Student: The target is the serine-protein kinase RsbW from Bacillota, with this sequence: MCDPLIQLIVPADQSMMLVIRLATAGALARAQLTVDAIDDLKMAVEEACTLMISQECPPTKLYLEFFRRESAMDIHVHGEPGAVCVCGMDEGELDVVCAILNALSDAAEIDFADGRIRNILLTKDLSR

The starting minibinder is: NEFAFKKIAKLFIEYRSLLIFLFQALENESDGDEESEISEEEIEDLEDVLKVIERKIIFLIEEIGENGHGFGFSPEDLLRYFEKIRRRFQ

Predicted structure:
Amino acid sequence: MCDPLIQLIVPADQSMMLVIRLATAGALARAQLTVDAIDDLKMAVEEACTLMISQECPPTKLYLEFFRRESAMDIHVHGEPGAVCVCGMDEGELDVVCAILNALSDAAEIDFADGRIRNILLTKDLSR
Amino acid sequence: NEFAFKKIAKLFIEYRSLLIFLFQALENESDGDEESEISEEEIEDLEDVLKVIERKIIFLIEEIGENGHGFGFSPEDLLRYFEKIRRRFQ
Repeated sequence: MCDPLIQLIVPADQSMMLVIRLATAGALARAQLTVDAIDDLKMAVEEACTLMISQECPPTKLYLEFFRRESAMDIHVHGEPGAVCVCGMDEGELDVVCAILNALSDAAEIDFADGRIRNILLTKDLSR
Repeated sequence: NEFAFKKIAKLFIEYRSLLIFLFQALENESDGDEESEISEEEIEDLEDVLKVIERKIIFLIEEIGENGHGFGFSPEDLLRYFEKIRRRFQ
């Protein structure tokens, strides 16, 4: 579990979204998922990346890491450590964002600290 | 219910994607010599599509109503987040 199946490192910029989309599709195609589940999870990953890129104090790079467990896939989206942000999301916004990601995956966890999103974990159960 | 909220989530993501595309297209057009193929008619069509998606999102938010608390958010927070997305590209 220490090494990802696939790691993607890109500038934290909206222009990289096509690369992110294609890499995600490739990583998910190797899993035993339905077309609908793949589409939903791709949207979840794209949303997670957009959240990281568009926040008040965005990172300079994004790291997308796909981990395969026996019956699940974990997807981490995180950035390089950055400056402490004084203007971050409020709790209501974080609740909505987390709900959106949960709707498109089996579980979503947001690591919010120092006024910024540091990591988003998406989990998809491969057994069903 | 979960089906209704998943539809809202997908519409939000589609709405944001179209806004980003439109914003980037308008920015490239102002840069001059870039290959801008987006016409005034195409801009109007995109704006009409955005209005349709916006109306669908608002309708579904109202349809969920207080049921949104079961998903960990309030309808007011959902609407506020939607408005934040709209403003970022205006």

All structures and binding outcomes here come from prediction, and none from measurement.

What does Arg88Asp, in the binder's third helix, do?

Tutor: It is predicted to be neutral, so the starting design remains the parent. Arg88 rests against target Ser54 and hydrogen-bonds to its backbone, whereas aspartate finds no lasting partner. That bond appears dispensable.

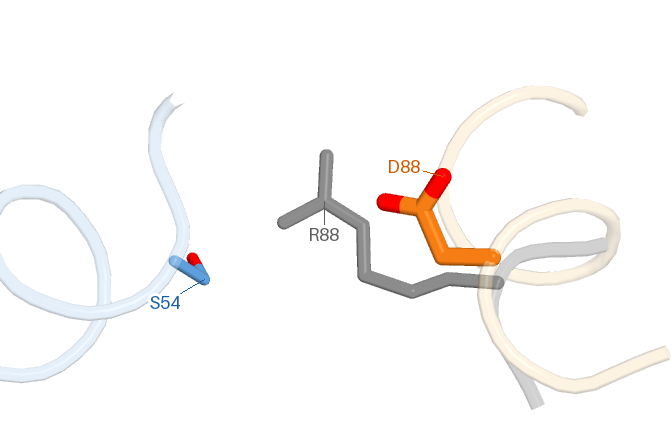
Arg88Asp near target Ser54, with the old side chain gray, the new one orange and target residues blue. Throughout, dashed lines are the polar contacts of just the one model drawn; only those that persist from model to model count as bonds in the text.

Student: How about Ala9Leu, in the first helix?

Tutor: The modelled interface deteriorates sharply. Ala9 sits against target Ile100, and with leucine the binder cannot be placed reliably. There is probably too little room for the larger side chain.

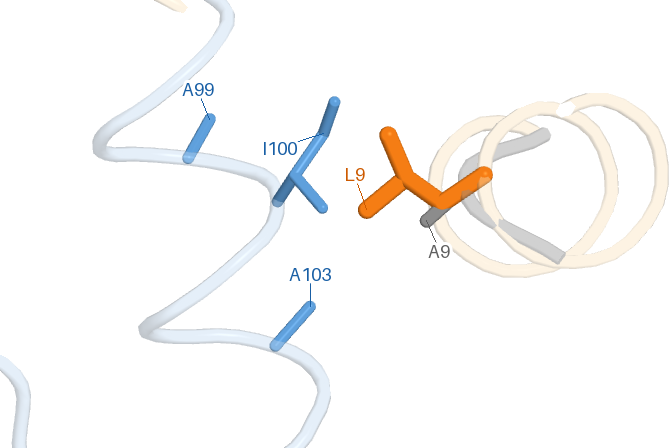
Ala9Leu beside target Ala99, Ile100 and Ala103.

Student: And Leu78Met, in the third helix?

Tutor: The calculation has no real preference. Both side chains lie against target Val96, suggesting that one flexible hydrophobic residue can stand in for the other.

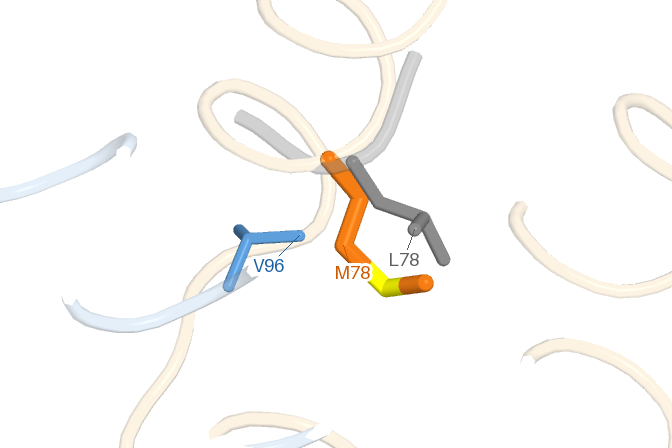
Leu78Met with target Val96.

Student: What happens with Lys10Ile, in the first helix?

Tutor: It is expected neither to help nor to hurt. Lys10 forms a salt bridge with target Asp40 and touches target Met43 and Leu104. Isoleucine keeps only the Met43 contact, so lysine's hydrocarbon stem may matter more than its charge.

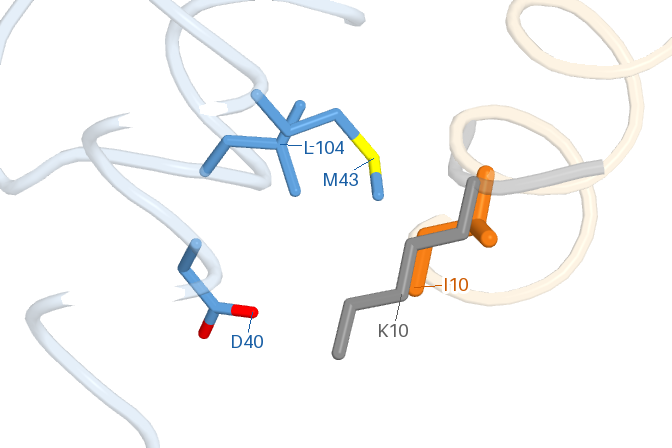
Lys10Ile with target Asp40, Met43 and Leu104.

Student: How does Arg88Lys compare?

Tutor: It is about level with the parent by the score. Lysine, also a hydrogen-bond donor, still reaches the backbone of target Ser54, though it no longer nestles against that residue.

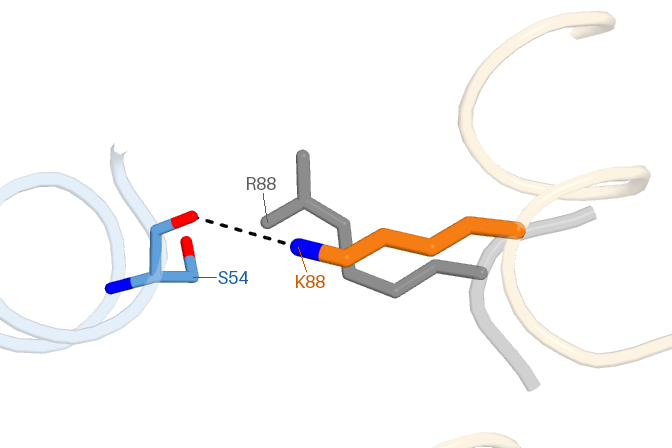
Arg88Lys next to target Ser54.

Student: What about Lys6Leu, in the first helix?

Tutor: The calculation disfavors it. A salt bridge to target Asp40 is exchanged for a nonpolar contact with target Ala103, and binder Phe73 loses touch with target Asp95. That last contact also disappears in neutral mutants, making the missing salt bridge the likelier cause.

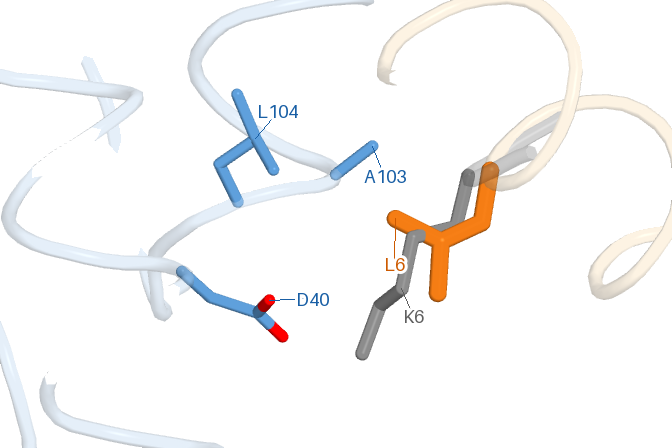
Lys6Leu among target Asp40, Ala103 and Leu104.

Student: And Leu78Glu?

Tutor: This mutation is expected to hurt. Glutamate gives up target Val96, and binder Phe5 loses target Ala99, Ile100 and Ala103, while binder Ala9, Phe12 and Phe71 gain contacts. Since methionine is tolerated, a charge beside this hydrophobic surface probably unsettles the fit.

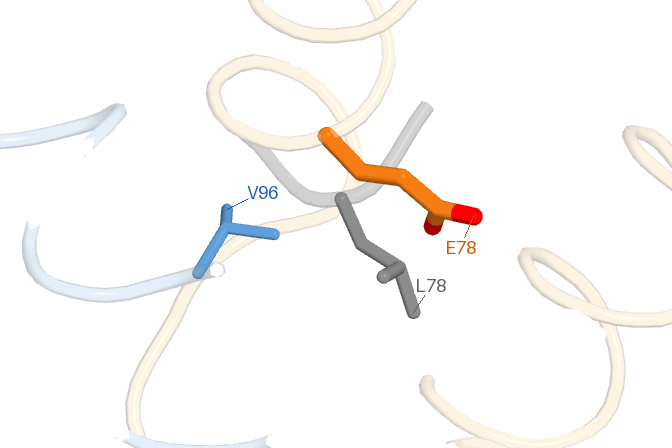
Leu78Glu near target Val96.

Student: What does Lys10Asn do?

Tutor: It is predicted to be deleterious. Asparagine loses the salt bridge to target Asp40 and only grazes target Met43 and Leu104. Isoleucine drops the same bridge without penalty, so the likely problem is that a short, polar side chain covers Met43 poorly.

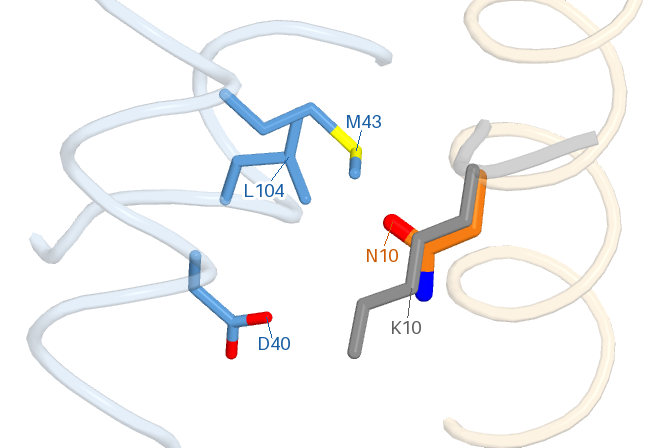
Lys10Asn with target Asp40, Met43 and Leu104.

Student: How about Ser17Arg, in the first helix?

Tutor: The modelled interface improves, and this mutant becomes the parent. Serine has no stable contact with the target, while the long, positive arginine reaches target Glu46 to make a salt bridge, plausibly the source of the gain. A bridge also appears between binder Arg80 and target Glu93.

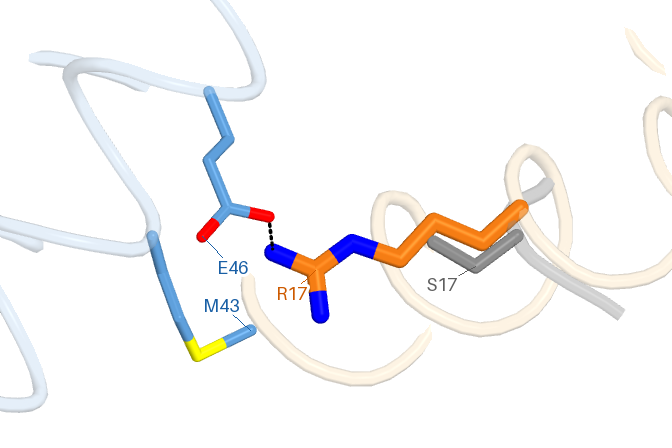
Ser17Arg with target Met43 and Glu46.

Student: And Glu14Asp, in the same helix?

Tutor: The prediction is neutral, so the parent keeps glutamate. Either acid merely brushes target Met43. The bridge from binder Arg80 to target Glu93 vanishes at no evident cost.

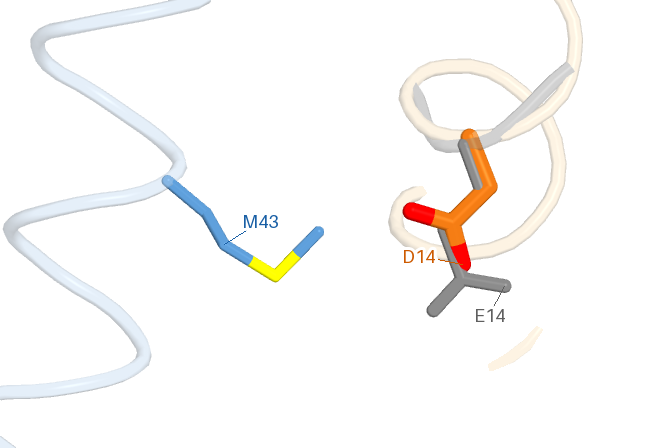
Glu14Asp beside target Met43.

Student: What comes of Arg88Met?

Tutor: It is neither favored nor disfavored by the calculation. Methionine cannot donate the hydrogen bond to the backbone of target Ser54, and binder Tyr81 also loses contact with target Ile100. With acidic, basic and nonpolar residues faring alike, position 88 seems to contribute little.

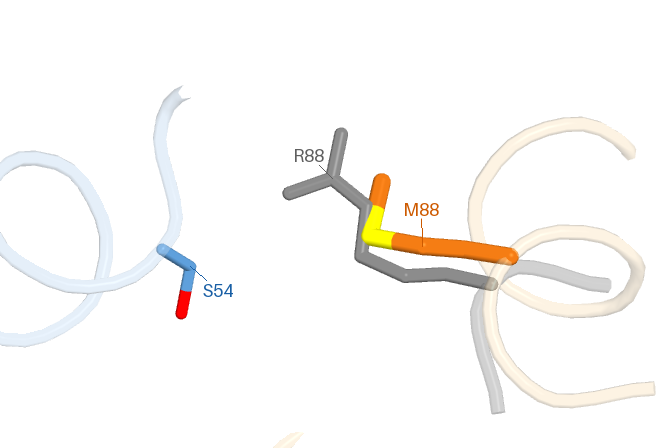
Arg88Met near target Ser54.

Student: What about Arg80Glu, in the third helix?

Tutor: It is far superior by the score and joins Ser17Arg in the parent. Arg80 can form salt bridges with target Asp90 and Glu93, whereas glutamate has no persistent target contact. Binder Lys84 switches its bridge from Glu93 to Asp90, binder Lys6 settles against target Asp40 and Leu104, and binder Asp77 leaves target Gly92. This rearrangement may give a better fit, but the contacts do not readily explain so large a gain.

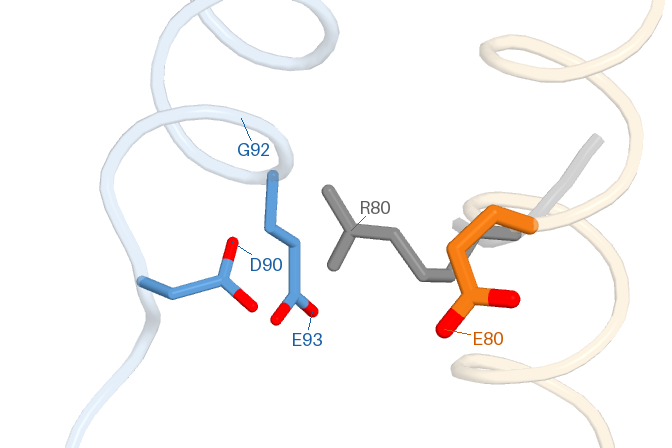
Arg80Glu with target Asp90, Gly92 and Glu93.

Student: How does Phe5Met fare, early in the first helix?

Tutor: The calculation strongly disfavors it. Phenylalanine spans target Ala99, Ile100 and Ala103, while methionine retains only Ala99. The broad ring presumably covers this nonpolar patch in a way that a slender chain cannot.

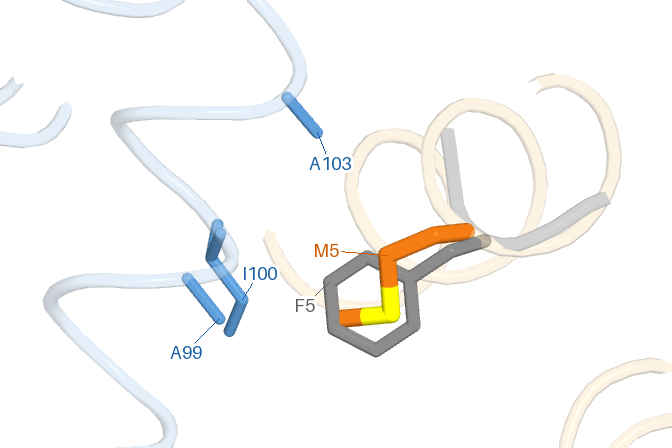
Phe5Met beside target Ala99, Ile100 and Ala103.

Student: And Lys10Arg?

Tutor: Little change is predicted, and lysine stays. Arginine offers a similarly long stem and positive tip, preserving the bridge to target Asp40 and the contacts with target Met43 and Leu104.

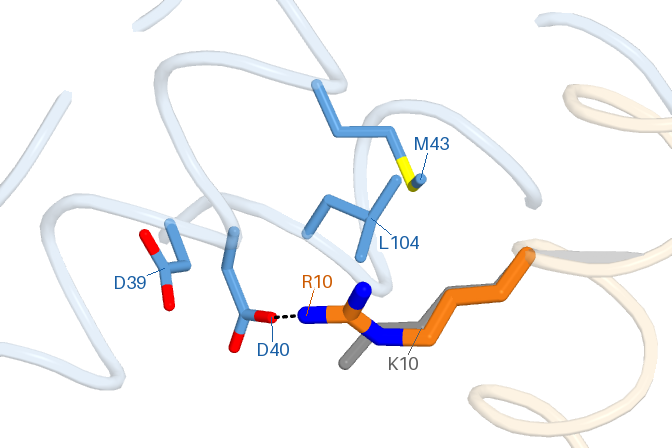
Lys10Arg with target Asp39, Asp40, Met43 and Leu104.

Student: What does Tyr81Ile do, in the third helix?

Tutor: It is expected to hurt badly. Tyrosine lies across target Glu93, Val96, Val97 and Ile100, but isoleucine reaches only target Gly92 and Val96. Binder Phe5 also loses its hold on Ile100. Being hydrophobic is apparently not enough here without the ring's reach.

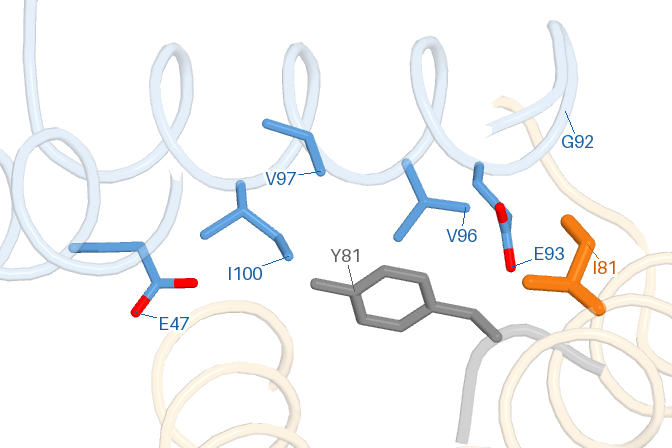
Tyr81Ile with target residues including Gly92, Glu93, Val96, Val97 and Ile100.

Student: How about Arg87Ile, further along that helix?

Tutor: The score puts it roughly even with the parent, which stays as it is. Neither residue engages the target steadily, which probably explains why such different chemistry matters so little.

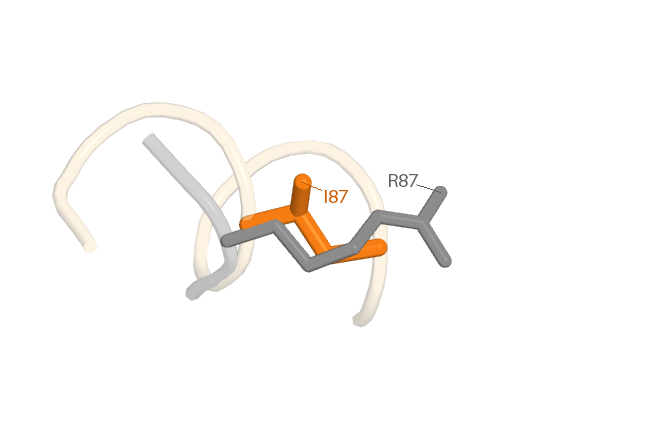
Arg87Ile, with no target residue close enough to draw.

Student: And Tyr81Phe?

Tutor: This one is predicted to be neutral, so tyrosine is retained. Phenylalanine meets the same target residues: Glu93, Val96, Val97 and Ile100. Taken with the isoleucine mutant, this suggests that the ring does the work and the hydroxyl is optional.

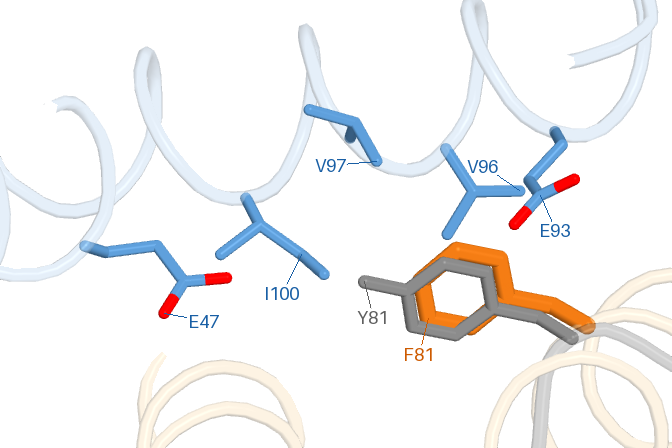
Tyr81Phe with target Glu47, Glu93, Val96, Val97 and Ile100.

Student: What happens with Phe73Tyr, in the loop before the third helix?

Tutor: The modelled interface deteriorates. Tyrosine keeps the contacts with target Asp95, Val96 and Ala99 and adds a hydrogen bond to the Asp95 backbone, while binder Lys6 sits less snugly against target Asp40. Taking the hydroxyl out of water may cost more than the new bond repays.

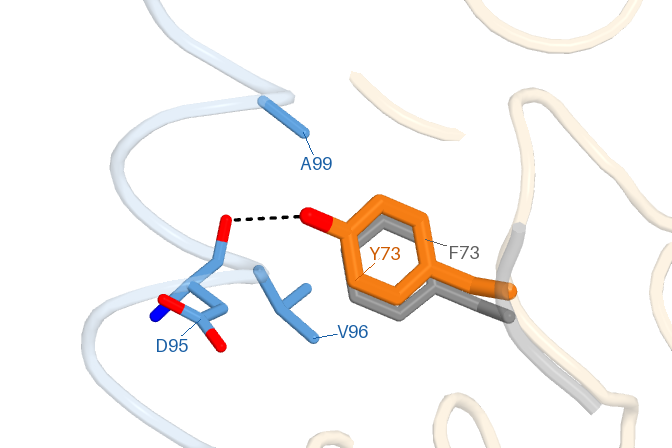
Phe73Tyr beside target Asp95, Val96 and Ala99.

Student: What about Ile20Leu, in the first helix?

Tutor: It is inferior by the score. Both isomers touch target Gln14, although binder Lys6 again loses its close fit with target Asp40. Side-chain shape may matter, but the contacts leave the cause unclear.

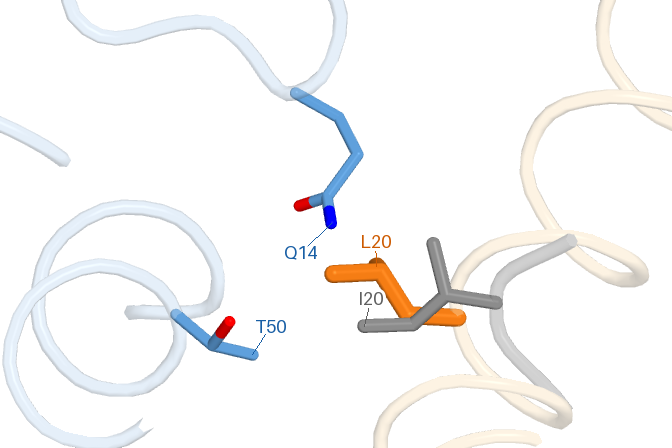
Ile20Leu with target Gln14 and Thr50.

Student: Which design comes out best overall?

Tutor: Ser17Arg + Arg80Glu, which the calculation favors greatly over the start, and whose interface is confidently predicted. Its sequence is: NEFAFKKIAKLFIEYRRLLIFLFQALENESDGDEESEISEEEIEDLEDVLKVIERKIIFLIEEIGENGHGFGFSPEDLLEYFEKIRRRFQ

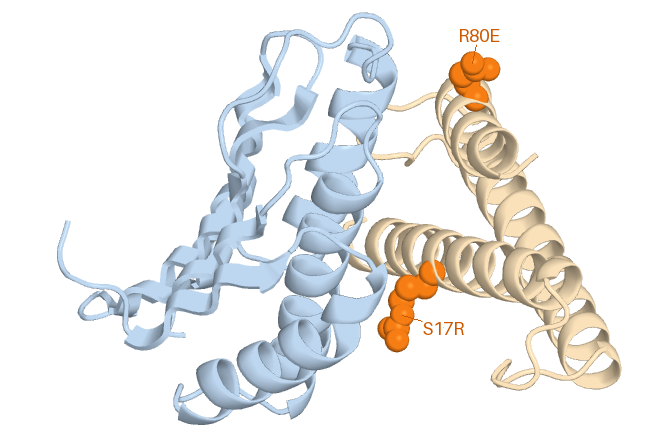
The whole final complex, with the target pale blue, the binder pale orange and the side chains of Ser17Arg + Arg80Glu as orange spheres.

Student: So what does this target want from a binder?

Tutor: The predictions favor close hydrophobic coverage of the target helix bearing Val96, Val97, Ala99, Ile100 and Ala103. On the binder, that means phenylalanine at 5 and 73, tyrosine or phenylalanine at 81, a small alanine at 9, and leucine or methionine at 78. Binder Phe12 and Ile13 also touch this helix, though no mutant tests them.

Around that core, the calculation prefers lysine at binder position 6 for target Asp40, arginine at 17 for target Glu46, isoleucine at 20 against target Gln14, and enough hydrocarbon at 10 to cover target Met43. At binder position 80 it much prefers glutamate to arginine, despite the lost salt bridges. Positions 14, 87 and 88 tolerate the substitutions tried.

The predictions argue against bulk at binder position 9, removing the rings at 5 or 81, an acid at 78, leucine at 6 or 20, a short polar residue at 10, and a hydroxyl on the ring at 73. An extra hydrogen bond or salt bridge does not by itself guarantee a better modelled interface.